Tuning a nanobody against an SCP2 domain-containing protein

The starting design was a 126-residue nanobody that had no well-defined position on its target, an SCP2 domain-containing protein from Polyangia. All structures and binding outcomes here were computed, and none was measured.

Target: MNDRSNPDHVRVLSRLADYSALAAHLSALGLRQAATMSWTPGSTPDCAEWRGDGVTVQFETDFDTGLKTLTVDGEIEDGWADGLDLMTVAEAELLIGSADKGEALIGLAAARILGAPELEEAVKMRLLDPDFDIGGEAAMAISDIHSRNRRRKRL

Starting nanobody: EVQLQASGGGLVQAGGSLRLSCAASGRTSSNSVMAWFRQAPGKEREFVTAILGDRGLTSYTDSVKGRFTISRDNAKNTVYLEMNSLKPEDTAVYYCATADNIRLGDIEESSGYDYWGQGTQVTVSS

The predicted pose of the binder on its target:
């Protein structure tokens, strides 16, 4: 059983990531699309499960933020995510600093998963945001970044 | 403990419409899945559609996309299936089912569901 607190089992996709490109990538790895769900009938999937021999990859779009993630359960080849349209630290930083509330929340939610120390200053600038949702998400992201930095330093 | 009561079936001409209801008694979680399956004579029970959670994440089998719509009324603990542009191949007994803890990849598998309704007959004539 994979430890879902381990950042290596979870990946964040770019906001610009295209589902058909993701599907082609996972198909090239030998995975099959087992199930899909969407909020808008007829649209591309908002959630999907892909299955291989001894492995599943779950694609999820968070309803509240729109953050797109991949979670791996089981054994998958090294480098499986190479070539995916992953959210970079630079993209997350731009989103965190955005004047658009939706973009800021996505960036802050991404920072929680990425746990990258490079995002700490951008997140800190949102801690006293007058918007309760932004300030609260920033507080959670800072806690996650600090927790991951302590774990890395012990190793 | 959940009991499901499906209703709304009947006889309709091809191209017509029907609305099925599935009322649940007992408490399901806000993350429960409610699904419709159907079984035509001599065939295996097959997945039609499902709705997950309070916010309406949905899935449809390809043959019903654009014609069928699932919806959920949380206040009434009831799921609906609006069936439009009905075809003779839609003729089946329609069953509703629910599960509290189902993996996304199992949503289309009947074995993933804990509670089942009795079914309601839909007959679409040529």
């Amino acid at each position: 059983m994979n430890d879902r607190s381990n950042p290596d089992h979870v990946r964040v996709l770019s906001r610009l990531a295209d589902y058909s490109a993701l599907a082609a990538h996972l198909s090239a790895l030998g995975l099959r699309q087992a199930a899909t769900m969407s909020w808008t009938p007829g649209s591309t999937p908002d959630c999907a499960e892909w299955r291989g021999d001894g492995v599943t990859v779950q694609f999820e779009t968070d309803f509240d933020t729109g953050l797109k993630t991949l979670t791996v359960d089981g054994e998958i080849e090294d480098g499986w995510a190479d070539g995916l349209d992953l959210m970079t630290v630079a993209e997350a930083e731009l989103l965190i600093g955005s004047a658009d509330k939706g973009e800021a929340l996505i960036g802050l939610a991404a920072a929680r998963i990425l746990g990258a120390p490079e995002l700490e200053e951008a997140v800190k600038m949102r801690l006293l945001d007058p918007d309760f949702d932004i300030g609260g998400e920033a507080a959670m992201a800072i806690s996650d970044i600090h927790s991951r930095n302590r774990r890395r330093k012990r190793l | 403990e959940v009991q499901l009561q499906a209703s709304g079936g009947g006889l309709v001409q091809a191209g017509g419409s029907l609305r099925l209801s599935c009322a649940a008694s007992g408490r399901t979680s806000s993350n429960s899945v409610m699904a419709w399956f159907r079984q035509a004579p001599g065939k295996e029970r097959e997945f039609v559609t499902a709705i997950l959670g309070d916010r309406g994440l949905t899935s449809y089998t390809d043959s019903v996309k654009g014609r069928f719509t699932i919806s959920r009324d949380n206040a009434k603990n009831t799921v609906y299936l609006e069936m439009n542009s009905l075809k003779p191949e839609d003729t089946a007994v329609y069953y509703c089912a629910t599960a509290d803890n189902i993996r996304l990849g199992d949503i289309e598998e009947s074995s993933g569901y804990d509670y089942w309704g009795q079914g309601t007959q839909v007959t679409v004539s040529s």

Residues are numbered sequentially along each chain, without an antibody numbering scheme. Every change was made to the nanobody's current lead, the best design up to that point.

1. G105D put an acid in place of a CDR3 glycine, which had no reliable contacts in the unplaced starting design. Computed binding went down. The mutant also lacked a settled position, so contacts could not explain the drop.

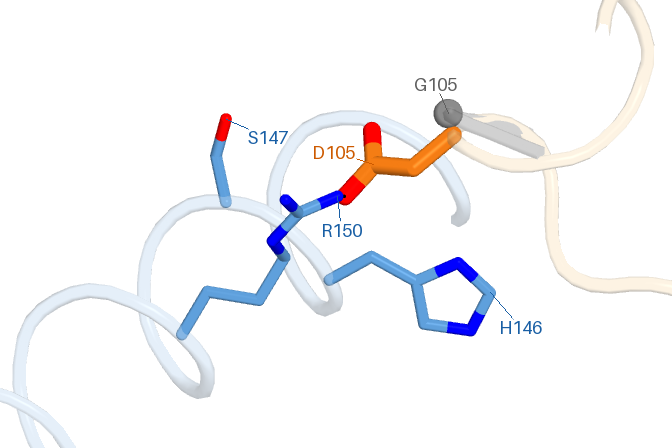
G105D near target H146, S147 and R150, with the old binder overlaid on the new pose, the old side chain in gray, the new one in orange and target residues in blue. The close-ups each come from a single predicted structure, whose polar contacts are dashed; the text follows the consensus of the predictions, so the two can differ.

2. L57P replaced a CDR2 leucine, likewise without dependable contacts. The calculation strongly favored it, and it became the current lead. The nanobody now docked, with P57 against target M37, S38 and W39, where a strand runs into a loop. Proline's ring probably suited this surface while stiffening CDR2.

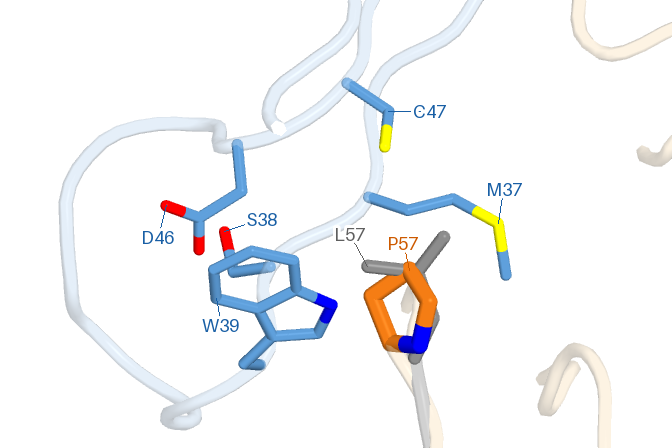
L57P with target M37, S38, W39, D46 and C47.

3. E108Y swapped a CDR3 glutamate that made no consistent target contact for tyrosine. Computed binding fell steeply. The nanobody lost its defined placement, leaving no contacts to show why.

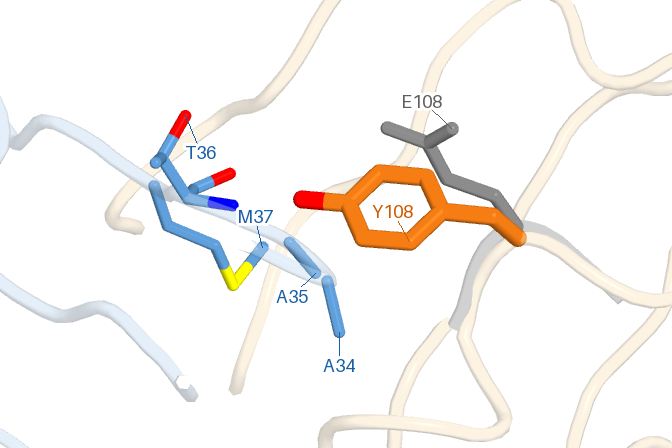
E108Y overlaid on the earlier design's pose, beside target A34, A35, T36 and M37.

4. L52K changed a CDR2 leucine that rested against target M37. Computed binding went up, and the change joined P57 in the current lead. The lysine also lay against M37, presumably using its hydrocarbon stem, so the contacts did not account for the gain.

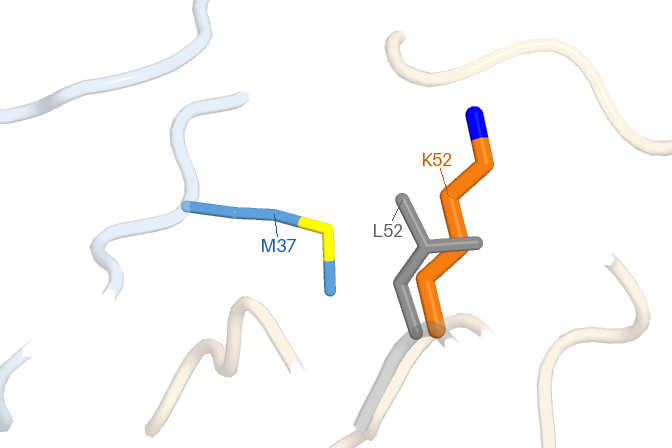
L52K beside target M37.

5. R55K altered a CDR2 arginine that leaned on F63 and formed a salt bridge with D64, both in a target loop. The calculation disfavored it. Lysine kept the charge but held no steady contact. Arginine's longer reach and flat guanidinium group likely let it engage the ring and the acid together.

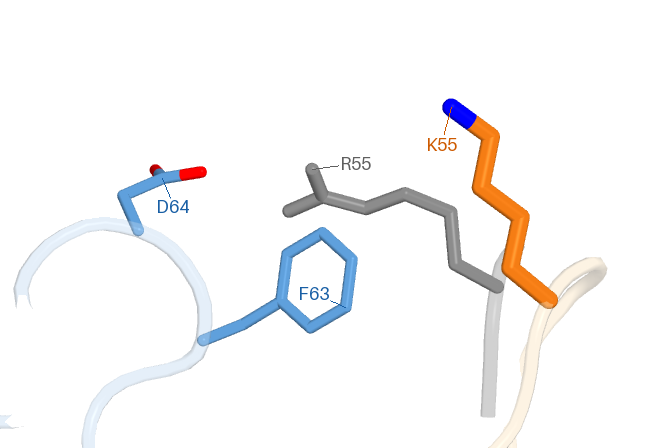
R55K with target F63 and D64.

6. R55D reversed the charge of that same arginine, the partner of target F63 and D64. Computed binding dropped sharply. The aspartate only grazed target W39, and in CDR3, L104 and I107 both lost touch with target A35. Beyond giving up arginine's contacts, the short acid may have been repelled by D64.

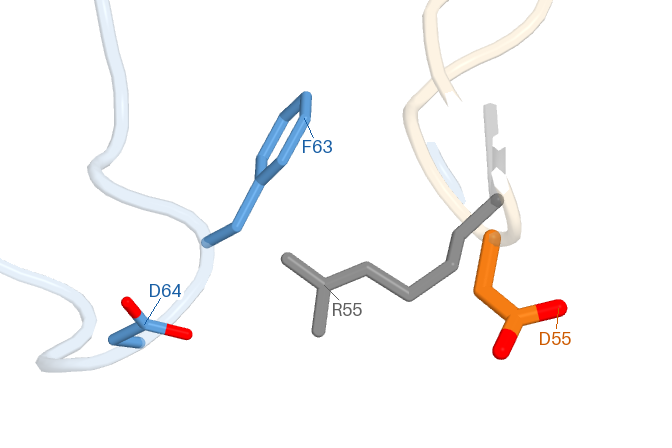
R55D with target F63 and D64.

7. I107F enlarged a CDR3 isoleucine that sat against target A35 and M37. This was heavily disfavored by the calculation. The phenylalanine kept those neighbors and added T36, but the nanobody's L104 came away from A35. The ring probably crowded a patch that the two aliphatic side chains had shared.

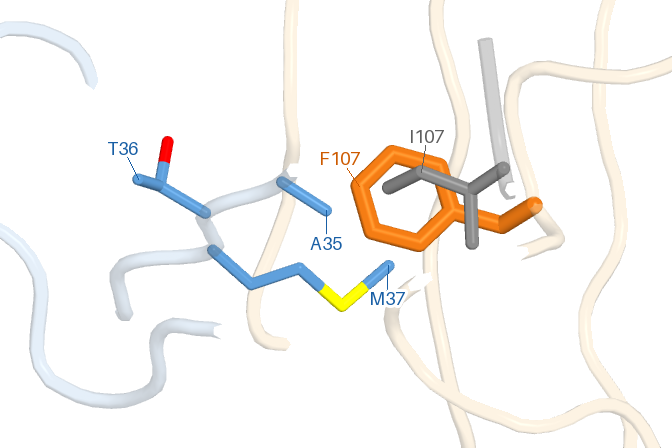
I107F with target A35, T36 and M37.

8. D106R replaced a CDR3 aspartate that was salt-bridged to R51 on a target strand. Computed binding went down. The new arginine merely brushed R51, and the nanobody's I107 lost its contact with target A35. Trading an attractive pair for like charges plausibly nudged the loop away.

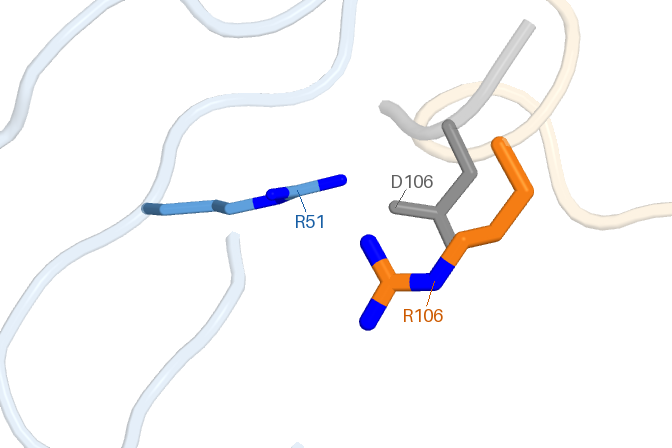
D106R beside target R51.

9. P57A exchanged the proline lying against target M37, S38 and W39 for alanine. The result was a large fall in computed binding. Alanine reached only M37. Since both the smaller alanine and the original, larger leucine fared much worse, proline's shape or backbone restraint seemed to matter more than hydrophobicity alone.

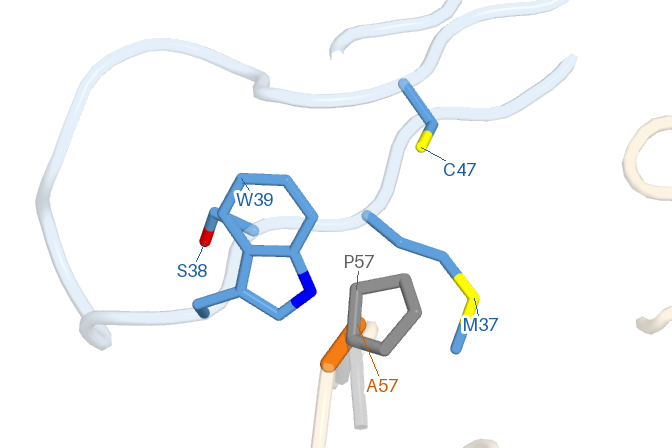
P57A with target M37, S38, W39 and C47.

10. I51E charged a CDR2 isoleucine that had only marginal contact with target M37. The mutant was disfavored by the calculation. Glutamate touched M37 just as lightly, while the nanobody's I107 slipped off target A35. This isoleucine usually points into a nanobody's core, so an acid may have disturbed the support for the loops.

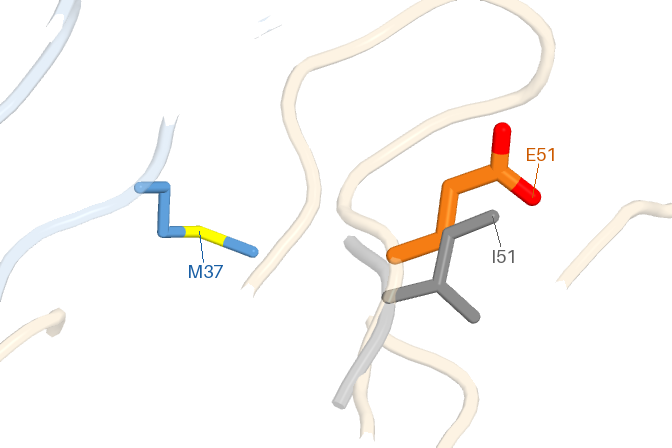
I51E near target M37.

11. E108Y was tried again, now in a lead carrying K52, where the glutamate still had no regular partner on the target. Computed binding rose, and this became the current lead. The tyrosine lay against target A35 and hydrogen-bonded to the backbone of T36, a sensible use of a ring and a hydroxyl on an exposed strand. Only L52K separated this mutant from mutant 3, so the tyrosine's predicted benefit depended on that change, for reasons the contacts did not reveal.

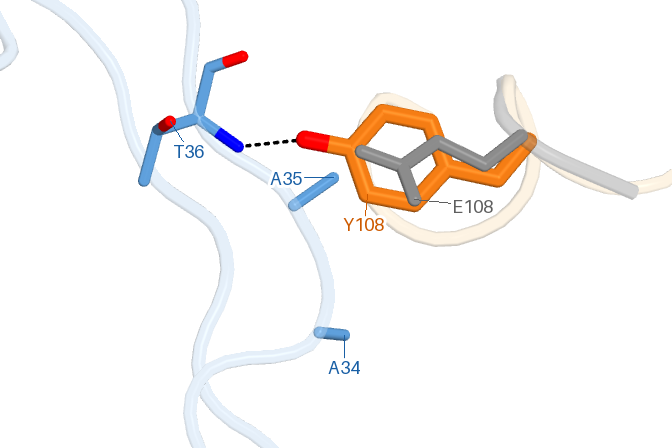
E108Y with target A34, A35 and T36.

12. Y108W put tryptophan in place of the tyrosine that met target A35 and the T36 backbone. The calculation strongly disfavored it. The nanobody no longer had a reliable docking position. The bulkier ring and missing hydroxyl were possible causes, though no contacts remained to check this against.

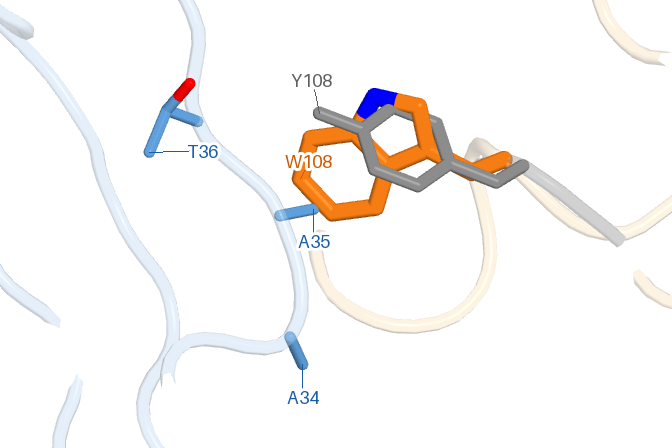
Y108W overlaid on the earlier design's pose, beside target A34, A35 and T36.

13. R103N neutralized a CDR3 arginine that formed a salt bridge with target E49 and a hydrogen bond with T56, while sitting close to the positive R51. Computed binding was essentially unchanged, and the lead kept its arginine. Asparagine only skimmed E49 and R51. The lost attractions may have been offset by relief from the repulsion.

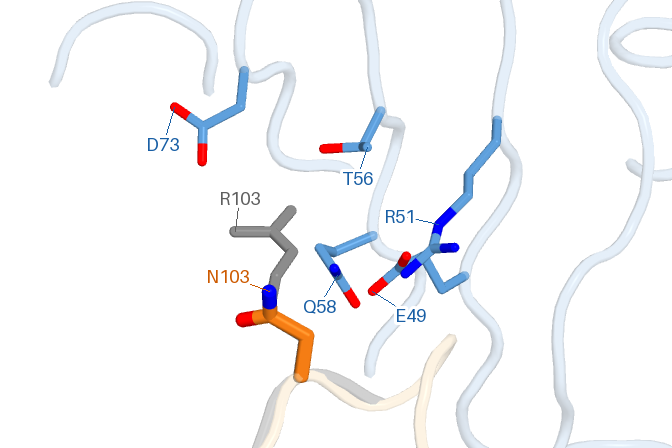
R103N with target E49, R51, T56, Q58 and D73.

14. A50V enlarged a CDR2 alanine at the fringe of target M37. Computed binding stayed about level, so the change was not carried forward. Valine's contact with M37 was equally faint, suggesting that the extra bulk fitted but found little to touch.

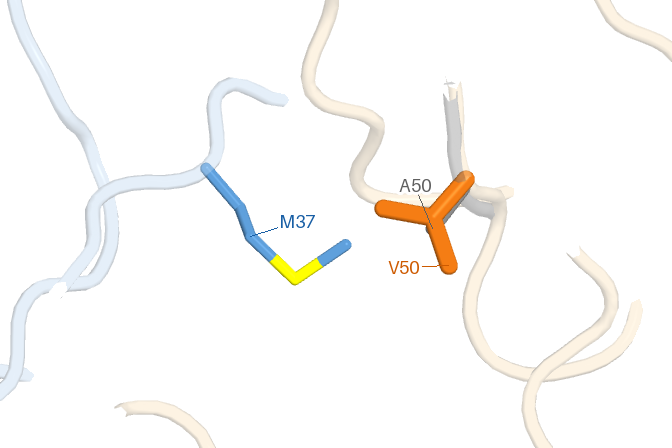
A50V near target M37.

15. D106H returned to the aspartate paired with target R51. Down went computed binding. Histidine made a hydrogen bond to R51, but the salt bridge was gone. Together with D106R, this suggested that the site rewarded negative charge more than polarity alone.

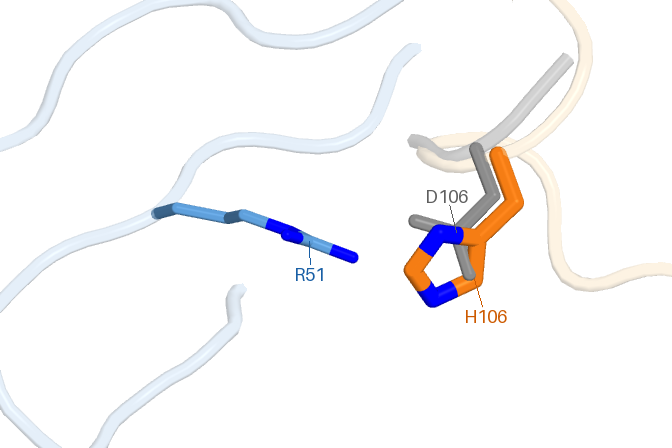
D106H beside target R51.

16. G105A added a methyl group to the CDR3 glycine, whose backbone now hydrogen-bonded to target E49. The calculation disfavored the change. Alanine touched target A34, but the hydrogen bond disappeared. Glycine may have allowed a backbone shape that side chains hinder, which would also fit G105D, although that mutant had no settled pose.

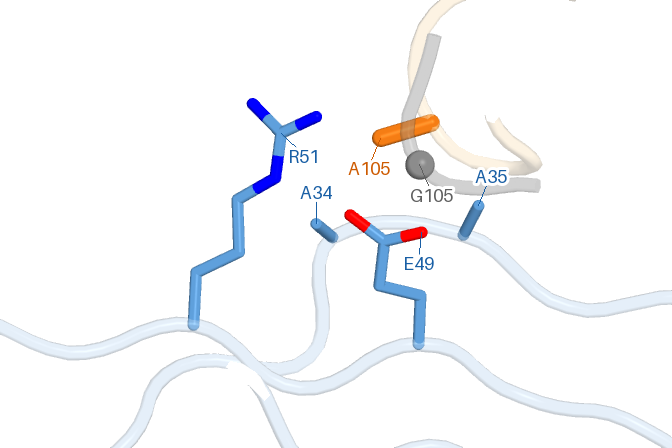
G105A with target A34, A35, E49 and R51.

The best design overall was mutant 11, L52K/L57P/E108Y. Its computed binding was far above that of the starting design, though its interface was modelled with only moderate confidence.

Final nanobody: EVQLQASGGGLVQAGGSLRLSCAASGRTSSNSVMAWFRQAPGKEREFVTAIKGDRGPTSYTDSVKGRFTISRDNAKNTVYLEMNSLKPEDTAVYYCATADNIRLGDIYESSGYDYWGQGTQVTVSS

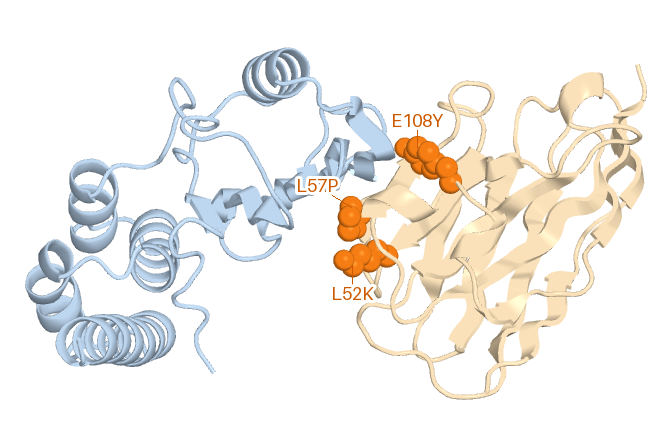
The final complex, with the target in pale blue, the nanobody in pale orange and the side chains that differ from the start as orange spheres.

On this target, the predictions favored a close fit along the stretch from A35 to W39, flanked by charge pairs. In CDR2, they favored proline at 57 against target M37, S38 and W39, lysine at 52 against M37, and arginine at 55 for F63 and D64. The nanobody's T58 and S59 hydrogen-bonded to the target backbone at S38 and T36, and framework Y60 rested on target P41, though none of these was varied.

In CDR3, L104, also never varied, spanned target A35, M37, C47, A48 and E49. Around it, the predictions favored glycine at 105 for its backbone bond to E49, an acid at 106 facing R51, and isoleucine at 107 over A35 and M37. Tyrosine at 108 was favored for A35 and the T36 backbone, but only alongside K52. Positions 50 and 103 each tolerated the one alternative tried.

The predictions argued against bulkier rings at 107 and 108, a charge at 51, the side chains tried at 105, and giving up the proline at 57 or the salt bridges at 55 and 106.